The target was a DUF2845 domain-containing protein from Betaproteobacteria.

Target sequence: MFRTERLTARWLLALGLALGSAMVLAHEPVARCFLLDESTVRCRGASNDGDEMQGSRMEVIALDGATLLEGKLGVDSTWTFKKPAQPFYVLFDTGPGLQVTVEQEEITAPPRGRTPRWMRTP

Starting minibinder sequence: QPPPSPEFRRATRELARYINLARHGRRDVPDLEEGRRALAAVRAEDEAIFEAIKDNLRKYMSEEEFEELMAGVQ

Computed backbone of the complex, before any changes:
Amino acid sequence: MFRTERLTARWLLALGLALGSAMVLAHEPVARCFLLDESTVRCRGASNDGDEMQGSRMEVIALDGATLLEGKLGVDSTWTFKKPAQPFYVLFDTGPGLQVTVEQEEITAPPRGRTPRWMRTP
Amino acid sequence: QPPPSPEFRRATRELARYINLARHGRRDVPDLEEGRRALAAVRAEDEAIFEAIKDNLRKYMSEEEFEELMAGVQ
Repeated sequence: MFRTERLTARWLLALGLALGSAMVLAHEPVARCFLLDESTVRCRGASNDGDEMQGSRMEVIALDGATLLEGKLGVDSTWTFKKPAQPFYVLFDTGPGLQVTVEQEEITAPPRGRTPRWMRTP
Repeated sequence: QPPPSPEFRRATRELARYINLARHGRRDVPDLEEGRRALAAVRAEDEAIFEAIKDNLRKYMSEEEFEELMAGVQ
């Protein structure tokens, strides 16, 4: 007959650690950016569960690594900037190890039809 | 708690961009030497973040590419 008490306790401890790790991953940052016009970009940052992240940092970075522009998300979880003349990408920085990027090629005009509120020009 | 070093910030930014490009089928940002240097800089300052970045990188490259990258990381 197997001695199940020792195995059960070890599995419960391992399961508890795994569950704690999974809860941390539920708040991963996401970002999307769109062209409002040929020279104006608006980005929204949020967690992957939709929570708004007012005050989180965004940067526009040249391909050589220089920071061209920087700002913080407003109360609507967005940041708007004038598109640089040189190639760039956007960094959404919510903390060490919690950073995502948006490449310039991803930044296009909003889809036709209904435009989400955060994409609209004030 | 002290702020992350400039080298750590640069390294995590470079690695985050690589992961994002790889997710979209592109692998044209960091070269092998730059990737190893960035991973070493992250590991030196925060091993937990290093492990998280490493796990993400592994999702988007072949085992051979991953092993080649890691072979030079201090």

All structures and binding effects here were computed rather than measured, and they may be mistaken.

## Step 1: H24->Y

Grafting H24->Y onto the starting design loosened its predicted grip on the target. The edit put a larger aromatic side chain in the binder's first helix. Neither version could be placed on the target with confidence, so the contacts offered no explanation. The starting design was kept.

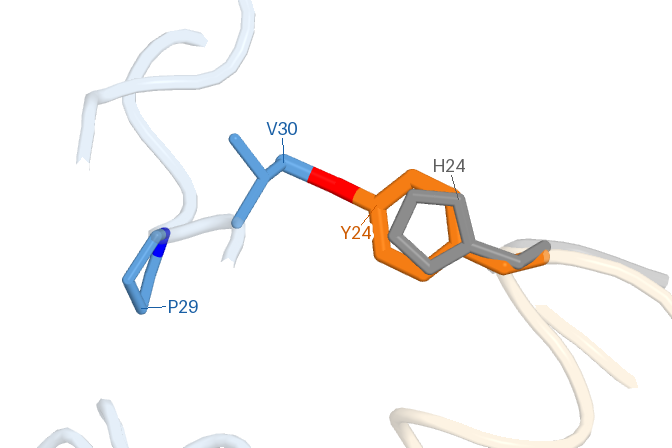
H24->Y near target P29 and V30, with the old binder overlaid on the new pose, the old side chain in gray, the new one in orange and target residues in blue. Each close-up shows one of several predicted models, with close polar atoms joined by dashes; the text goes by what most predictions agree on, which may be fewer bonds.

## Step 2: V29->F

In predicted binding, the V29->F variant was about level with the starting design. Position 29 lay in a binder loop, and the original valine had no dependable placement against the target. Phenylalanine offered more hydrophobic surface but found no lasting partner, which may be why it mattered so little. The edit was dropped.

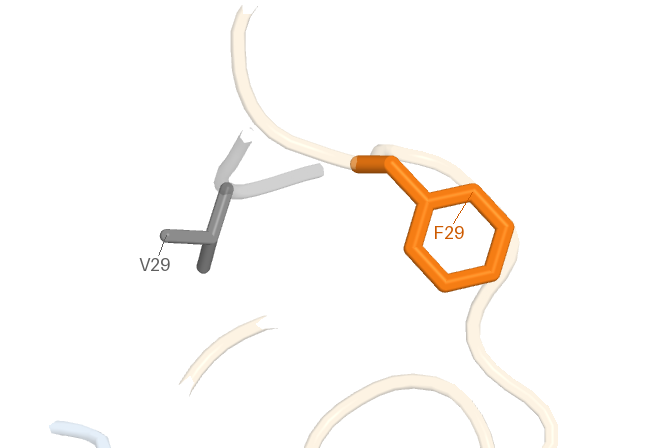
V29->F, with the old binder overlaid on the new pose and no target residue near enough to draw.

## Step 3: H24->V

H24->V left modelled binding roughly as it was. This time the first-helix histidine, whose position against the target was uncertain, became a small, branched hydrophobic residue. The valine made no consistent contact with the target, and the starting design stayed.

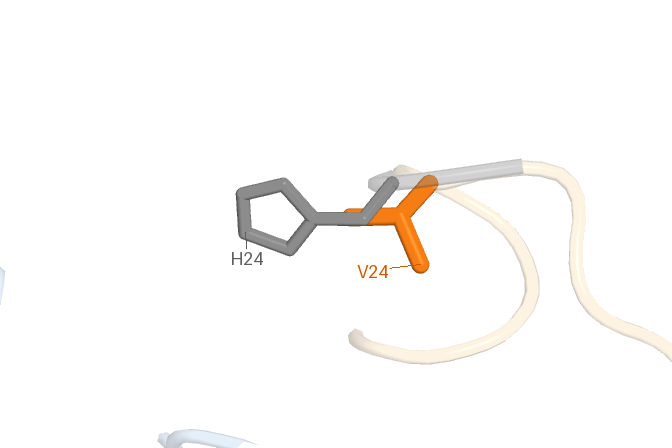
H24->V, with the old binder superimposed on the new pose and no target residue within drawing range.

## Step 4: I49->F

Putting I49->F into the starting design weakened its computed hold. The edit kept this third-helix position hydrophobic while trading a branched side chain for a bigger, flat ring. With the docking uncertain both before and after, the loss could not be traced to a contact. Isoleucine was retained.

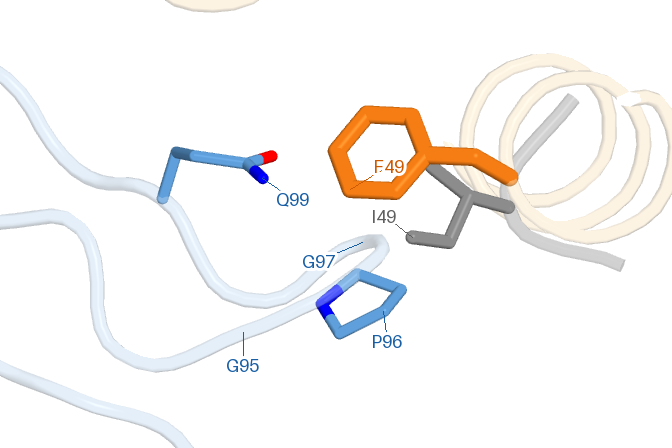
I49->F beside target G95, P96, G97 and Q99.

## Step 5: A16->N

As far as predicted binding went, the A16->N variant was impaired. A methyl group in the binder's first helix became a polar amide. Asparagine is less comfortable in a helix than alanine, which may have contributed, but neither design had a reliable pose to interpret. The edit was discarded.

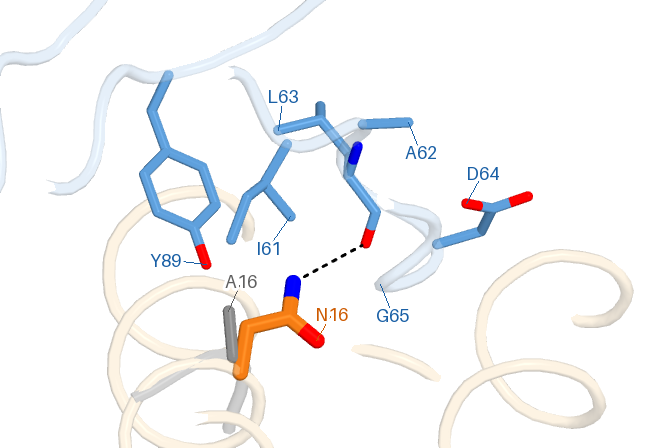
A16->N near target I61, L63, G65 and Y89, with the old binder overlaid on the new pose.

## Step 6: R9->H

R9->H made little difference to expected binding. It replaced a long, positively charged side chain in the binder's first helix with a shorter, mostly neutral ring. How the binder sat on the target was unclear with either residue, so the tie said little about this position. R9 stayed.

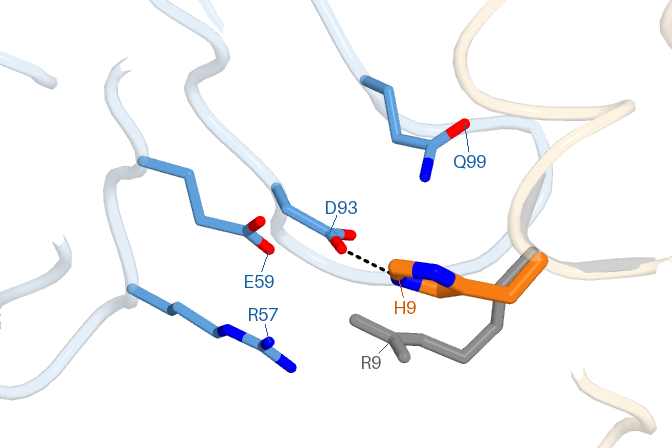
R9->H with target R57, E59, D93 and Q99.

## Step 7: A16->G

Introducing A16->G slackened the starting design's predicted grip. Glycine removes alanine's methyl group and makes the backbone more flexible, so it may have destabilized the first helix. Neither version docked clearly enough for contacts to explain the result, and the starting design remained the best design so far.

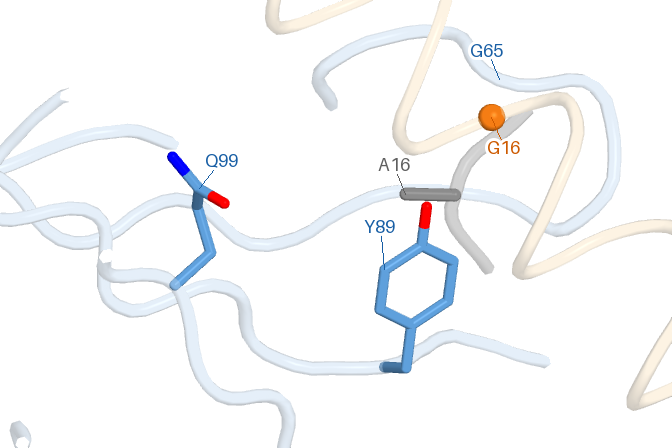
A16->G with target G65, Y89 and Q99.

## Step 8: N56->R

Binding-wise, the N56->R variant was predicted to be improved. With asparagine at this third-helix position, the binder had lacked a well-defined pose. Now it had one, in which R56 formed a salt bridge with target E28 and a hydrogen bond to the backbone of target Q99.

Arginine reaches farther than asparagine and ends in a positively charged group that can donate hydrogen bonds in several directions. That combination probably helped anchor the helix. The variant became the best design so far.

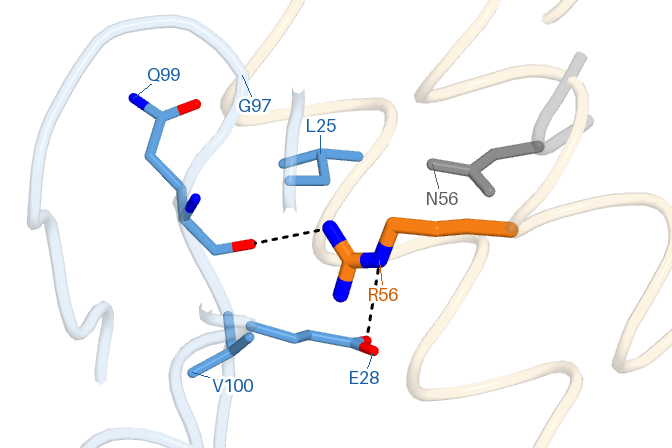
N56->R among target L25, E28, G97, Q99 and V100.

## Step 9: T12->H

What T12->H did to predicted binding was weaken it sharply. In the best design so far, T12 on the first helix made a hydrogen bond to target Q99. With histidine there, the whole pose became uncertain. Histidine can form hydrogen bonds too, but its ring probably could not match the short reach and geometry of threonine's hydroxyl. T12 was kept.

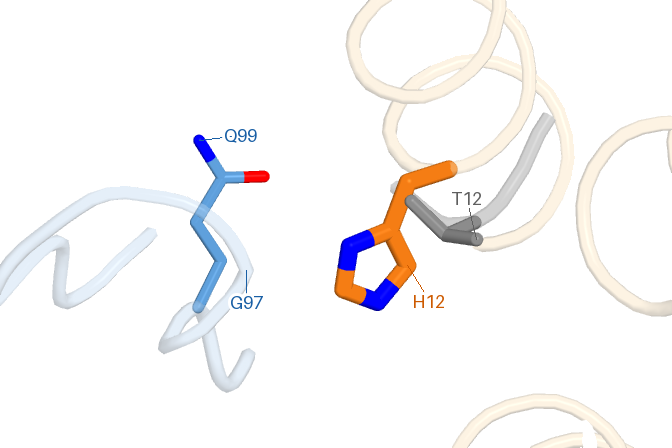
T12->H next to target G97 and Q99.

## Step 10: I49->F alongside R56

Grafting I49->F onto the best design so far, which now carried R56, greatly loosened its modelled grip. Binder I49 had rested against target P96, whereas the phenylalanine version had no trustworthy placement. The same edit had now lost in two backgrounds, suggesting that a large ring was a poor fit here. It was dropped again.

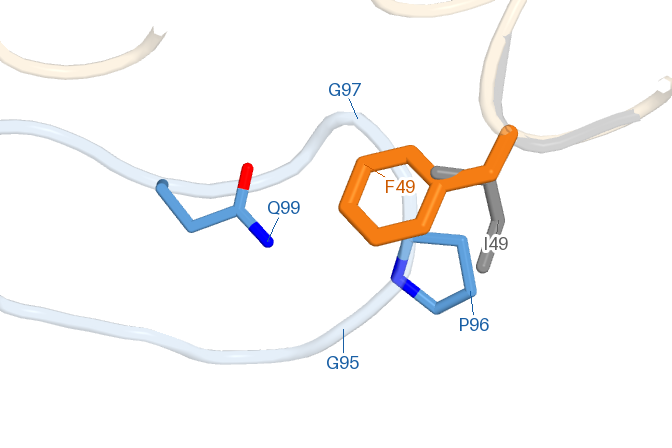
I49->F near target G95, P96, G97 and Q99, with the old binder superimposed on the new pose.

## Step 11: L21->W

In computed binding, the L21->W variant came out ahead. L21, in the binder's first helix, had leaned on target E103, yet the tryptophan had no persistent contact with the target at all. Other contacts changed around it. Binder R13 gained a salt bridge with target E59, and binder R17 settled against target T101. Meanwhile, binder N20 and H24 lost their packing against target T101 and E106, respectively.

The benefit therefore seemed indirect, perhaps because the bulky ring adjusted how the helix met the target. W21 was carried forward with R56.

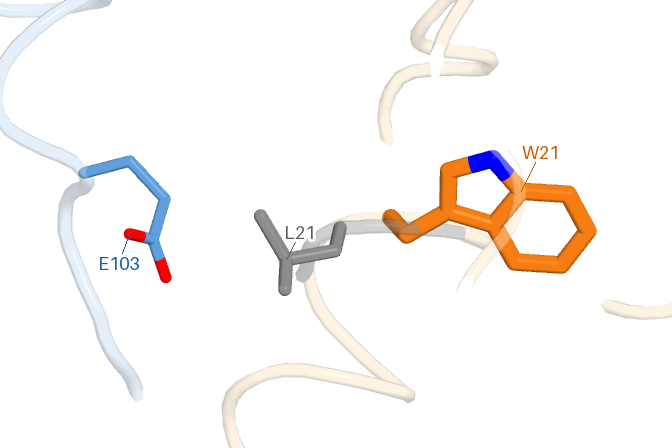
L21->W with target E103.

## Step 12: I49->T

I49->T strengthened predicted binding by a wide margin. Like the isoleucine before it, the binder's new threonine sat against target P96, so the contacts alone did not explain the gain.

Threonine keeps isoleucine's branch close to the backbone but is smaller and more polar. It may have fitted more comfortably against this target loop, a reading consistent with the losses from the larger phenylalanine. T49 joined W21 and R56 in the best design so far.

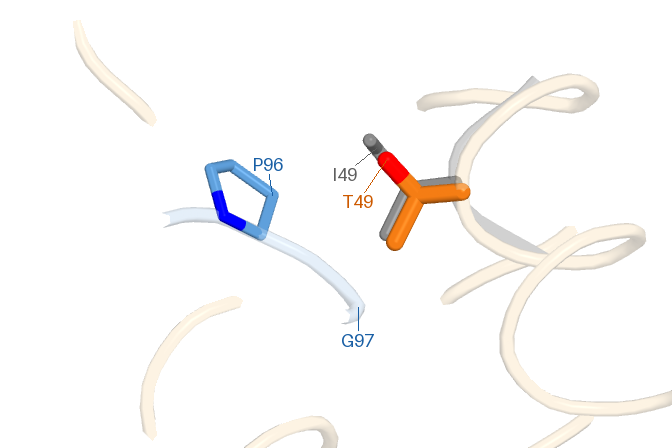
I49->T beside target P96 and G97.

## Step 13: T49->H

Adding T49->H to the best design so far badly weakened its expected hold. Histidine kept the contact with target P96 and even added hydrogen bonds to target Q99 and the backbone of target G97. Elsewhere, though, binder F8 came away from P96, binder T12 lost its hydrogen bond to Q99, and binder I53 no longer lay against G97.

The larger ring apparently engaged this patch at the expense of the binder residues already using it. New hydrogen bonds have to be weighed against whatever they displace. T49 stayed.

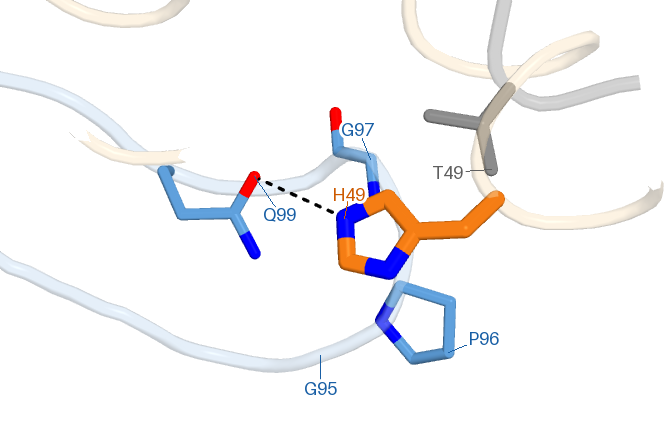
T49->H with target G95, P96, G97 and Q99.

## Step 14: R13->F

On the binding front, the R13->F variant was predicted to be impaired. R13, on the binder's first helix, had paired with target E59 while lying against target L91. Phenylalanine kept the L91 contact and added one with target I61, but it could not form the salt bridge. Binder N20 also lost its hydrogen bond to the backbone of target T101.

The extra hydrophobic packing seemingly did not repay the lost polar interactions, and R13 was retained.

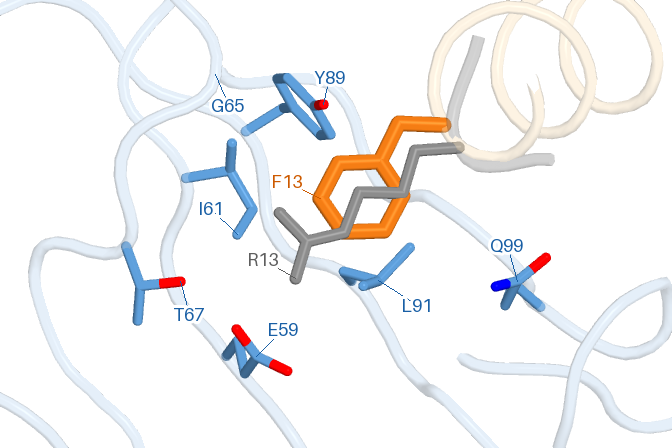
R13->F among target residues including E59, I61, Y89 and L91.

## Step 15: A16->T

The effect of A16->T on modelled binding was to weaken it severely. Binder A16 had tucked against target Q99, and with threonine the binder no longer docked in a convincing way. Threonine is wider than alanine and less favorable in a helix, so crowding, helix strain or both could have been responsible. The edit was set aside.

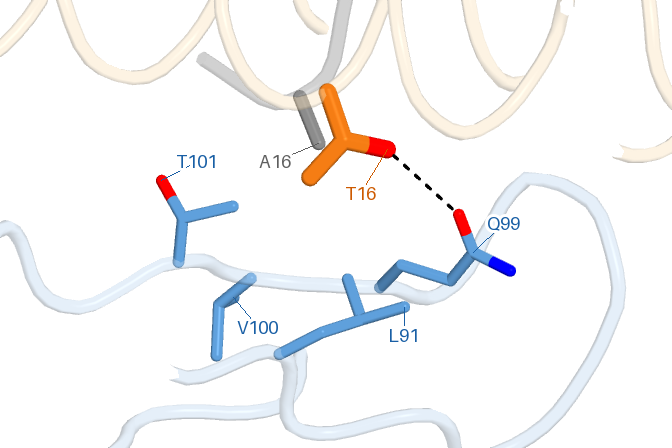
A16->T with target L91, Q99, V100 and T101.

## Step 16: R17->V

Building R17->V into the best design so far cost it much of its predicted grip. From the first helix, R17 had stretched across target Y89 and T101 and formed a salt bridge with target E103. The valine variant adopted a different pose, in which V17 only grazed target L91 and Q99.

Arginine probably suited this spot because it supplied both a long stem for packing and a charged tip, and valine has neither. R17 stayed.

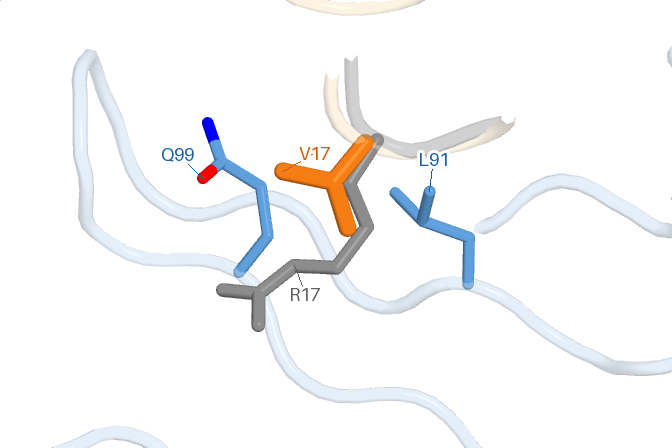
R17->V near target L91 and Q99, with the old binder overlaid on the new pose.

## Step 17: A16->N alongside W21, T49 and R56

In predicted binding, the A16->N variant fell far behind the best design so far. The pose shifted, and where alanine had met target Q99, asparagine lay against target V100 and T101. Binder R9 picked up packing against target G65, along with hydrogen bonds to that residue's backbone and to target T67.

In exchange, binder F8 left target P96, binder T12 lost its hydrogen bond to target Q99, and binder R13 lost its salt bridge with target E59. The larger side chain may have pushed the first helix out of alignment with its partners. A16 was kept.

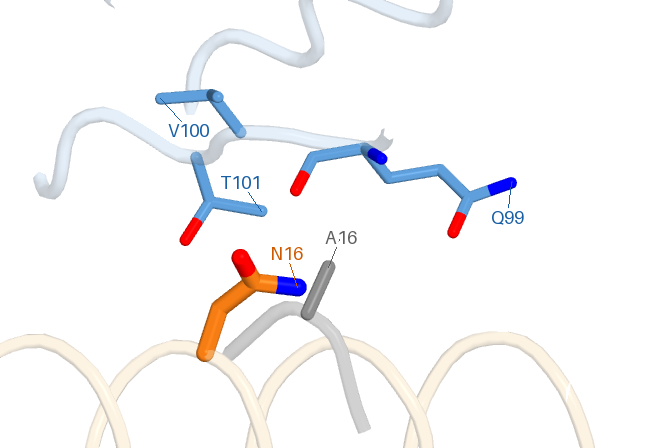
A16->N beside target Q99, V100 and T101.

## What this target wants from a binder

The best design overall carried N56->R, L21->W and I49->T. It was predicted to bind far better than the starting design, and its interface was modelled with confidence.

Final sequence: QPPPSPEFRRATRELARYINWARHGRRDVPDLEEGRRALAAVRAEDEATFEAIKDRLRKYMSEEEFEELMAGVQ

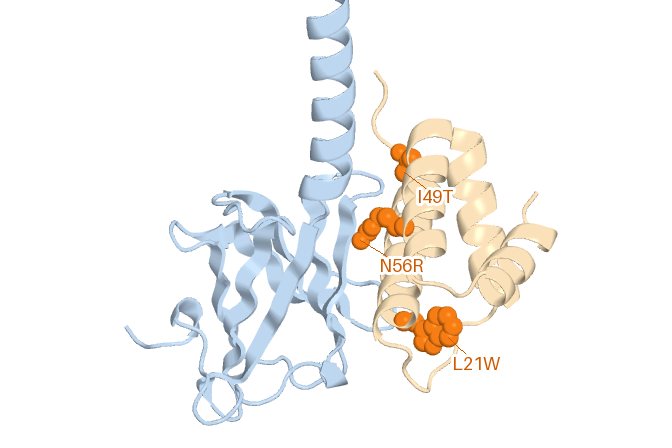
The whole final complex, with the target in pale blue, the binder in pale orange and the changed side chains W21, T49 and R56 as orange spheres.

The predictions favored long, positively charged side chains facing the target's glutamates. Binder R13 paired with target E59, R17 with target E103, R26 with target E106, and R56 and K59 with target E28, which binder Y60 also touched and hydrogen-bonded. The evidence was most direct at positions 13, 17 and 56, since the others were never edited. Hydrogen bonds added to this network, from binder R56 to the backbone of target G97 and Q99, and from binder N20 to target E106 and the backbone of target T101.

Around target P96 to Q99, the predictions favored compact binder residues: threonine at 12 to hydrogen-bond with Q99, alanine at 16 to sit against it, and threonine at 49 against P96. Binder F8 and I53 supplied hydrophobic packing against P96 and G97, respectively. Tryptophan was preferred to leucine at binder position 21, apparently for an indirect effect.

The changes to avoid, according to these predictions, were rings at binder positions 12 and 49, hydrophobic replacements for R13 and R17, and glycine, threonine or asparagine in place of A16. New local contacts were no guarantee of stronger predicted binding, particularly when the first helix lost its hold on target E59, P96 or Q99.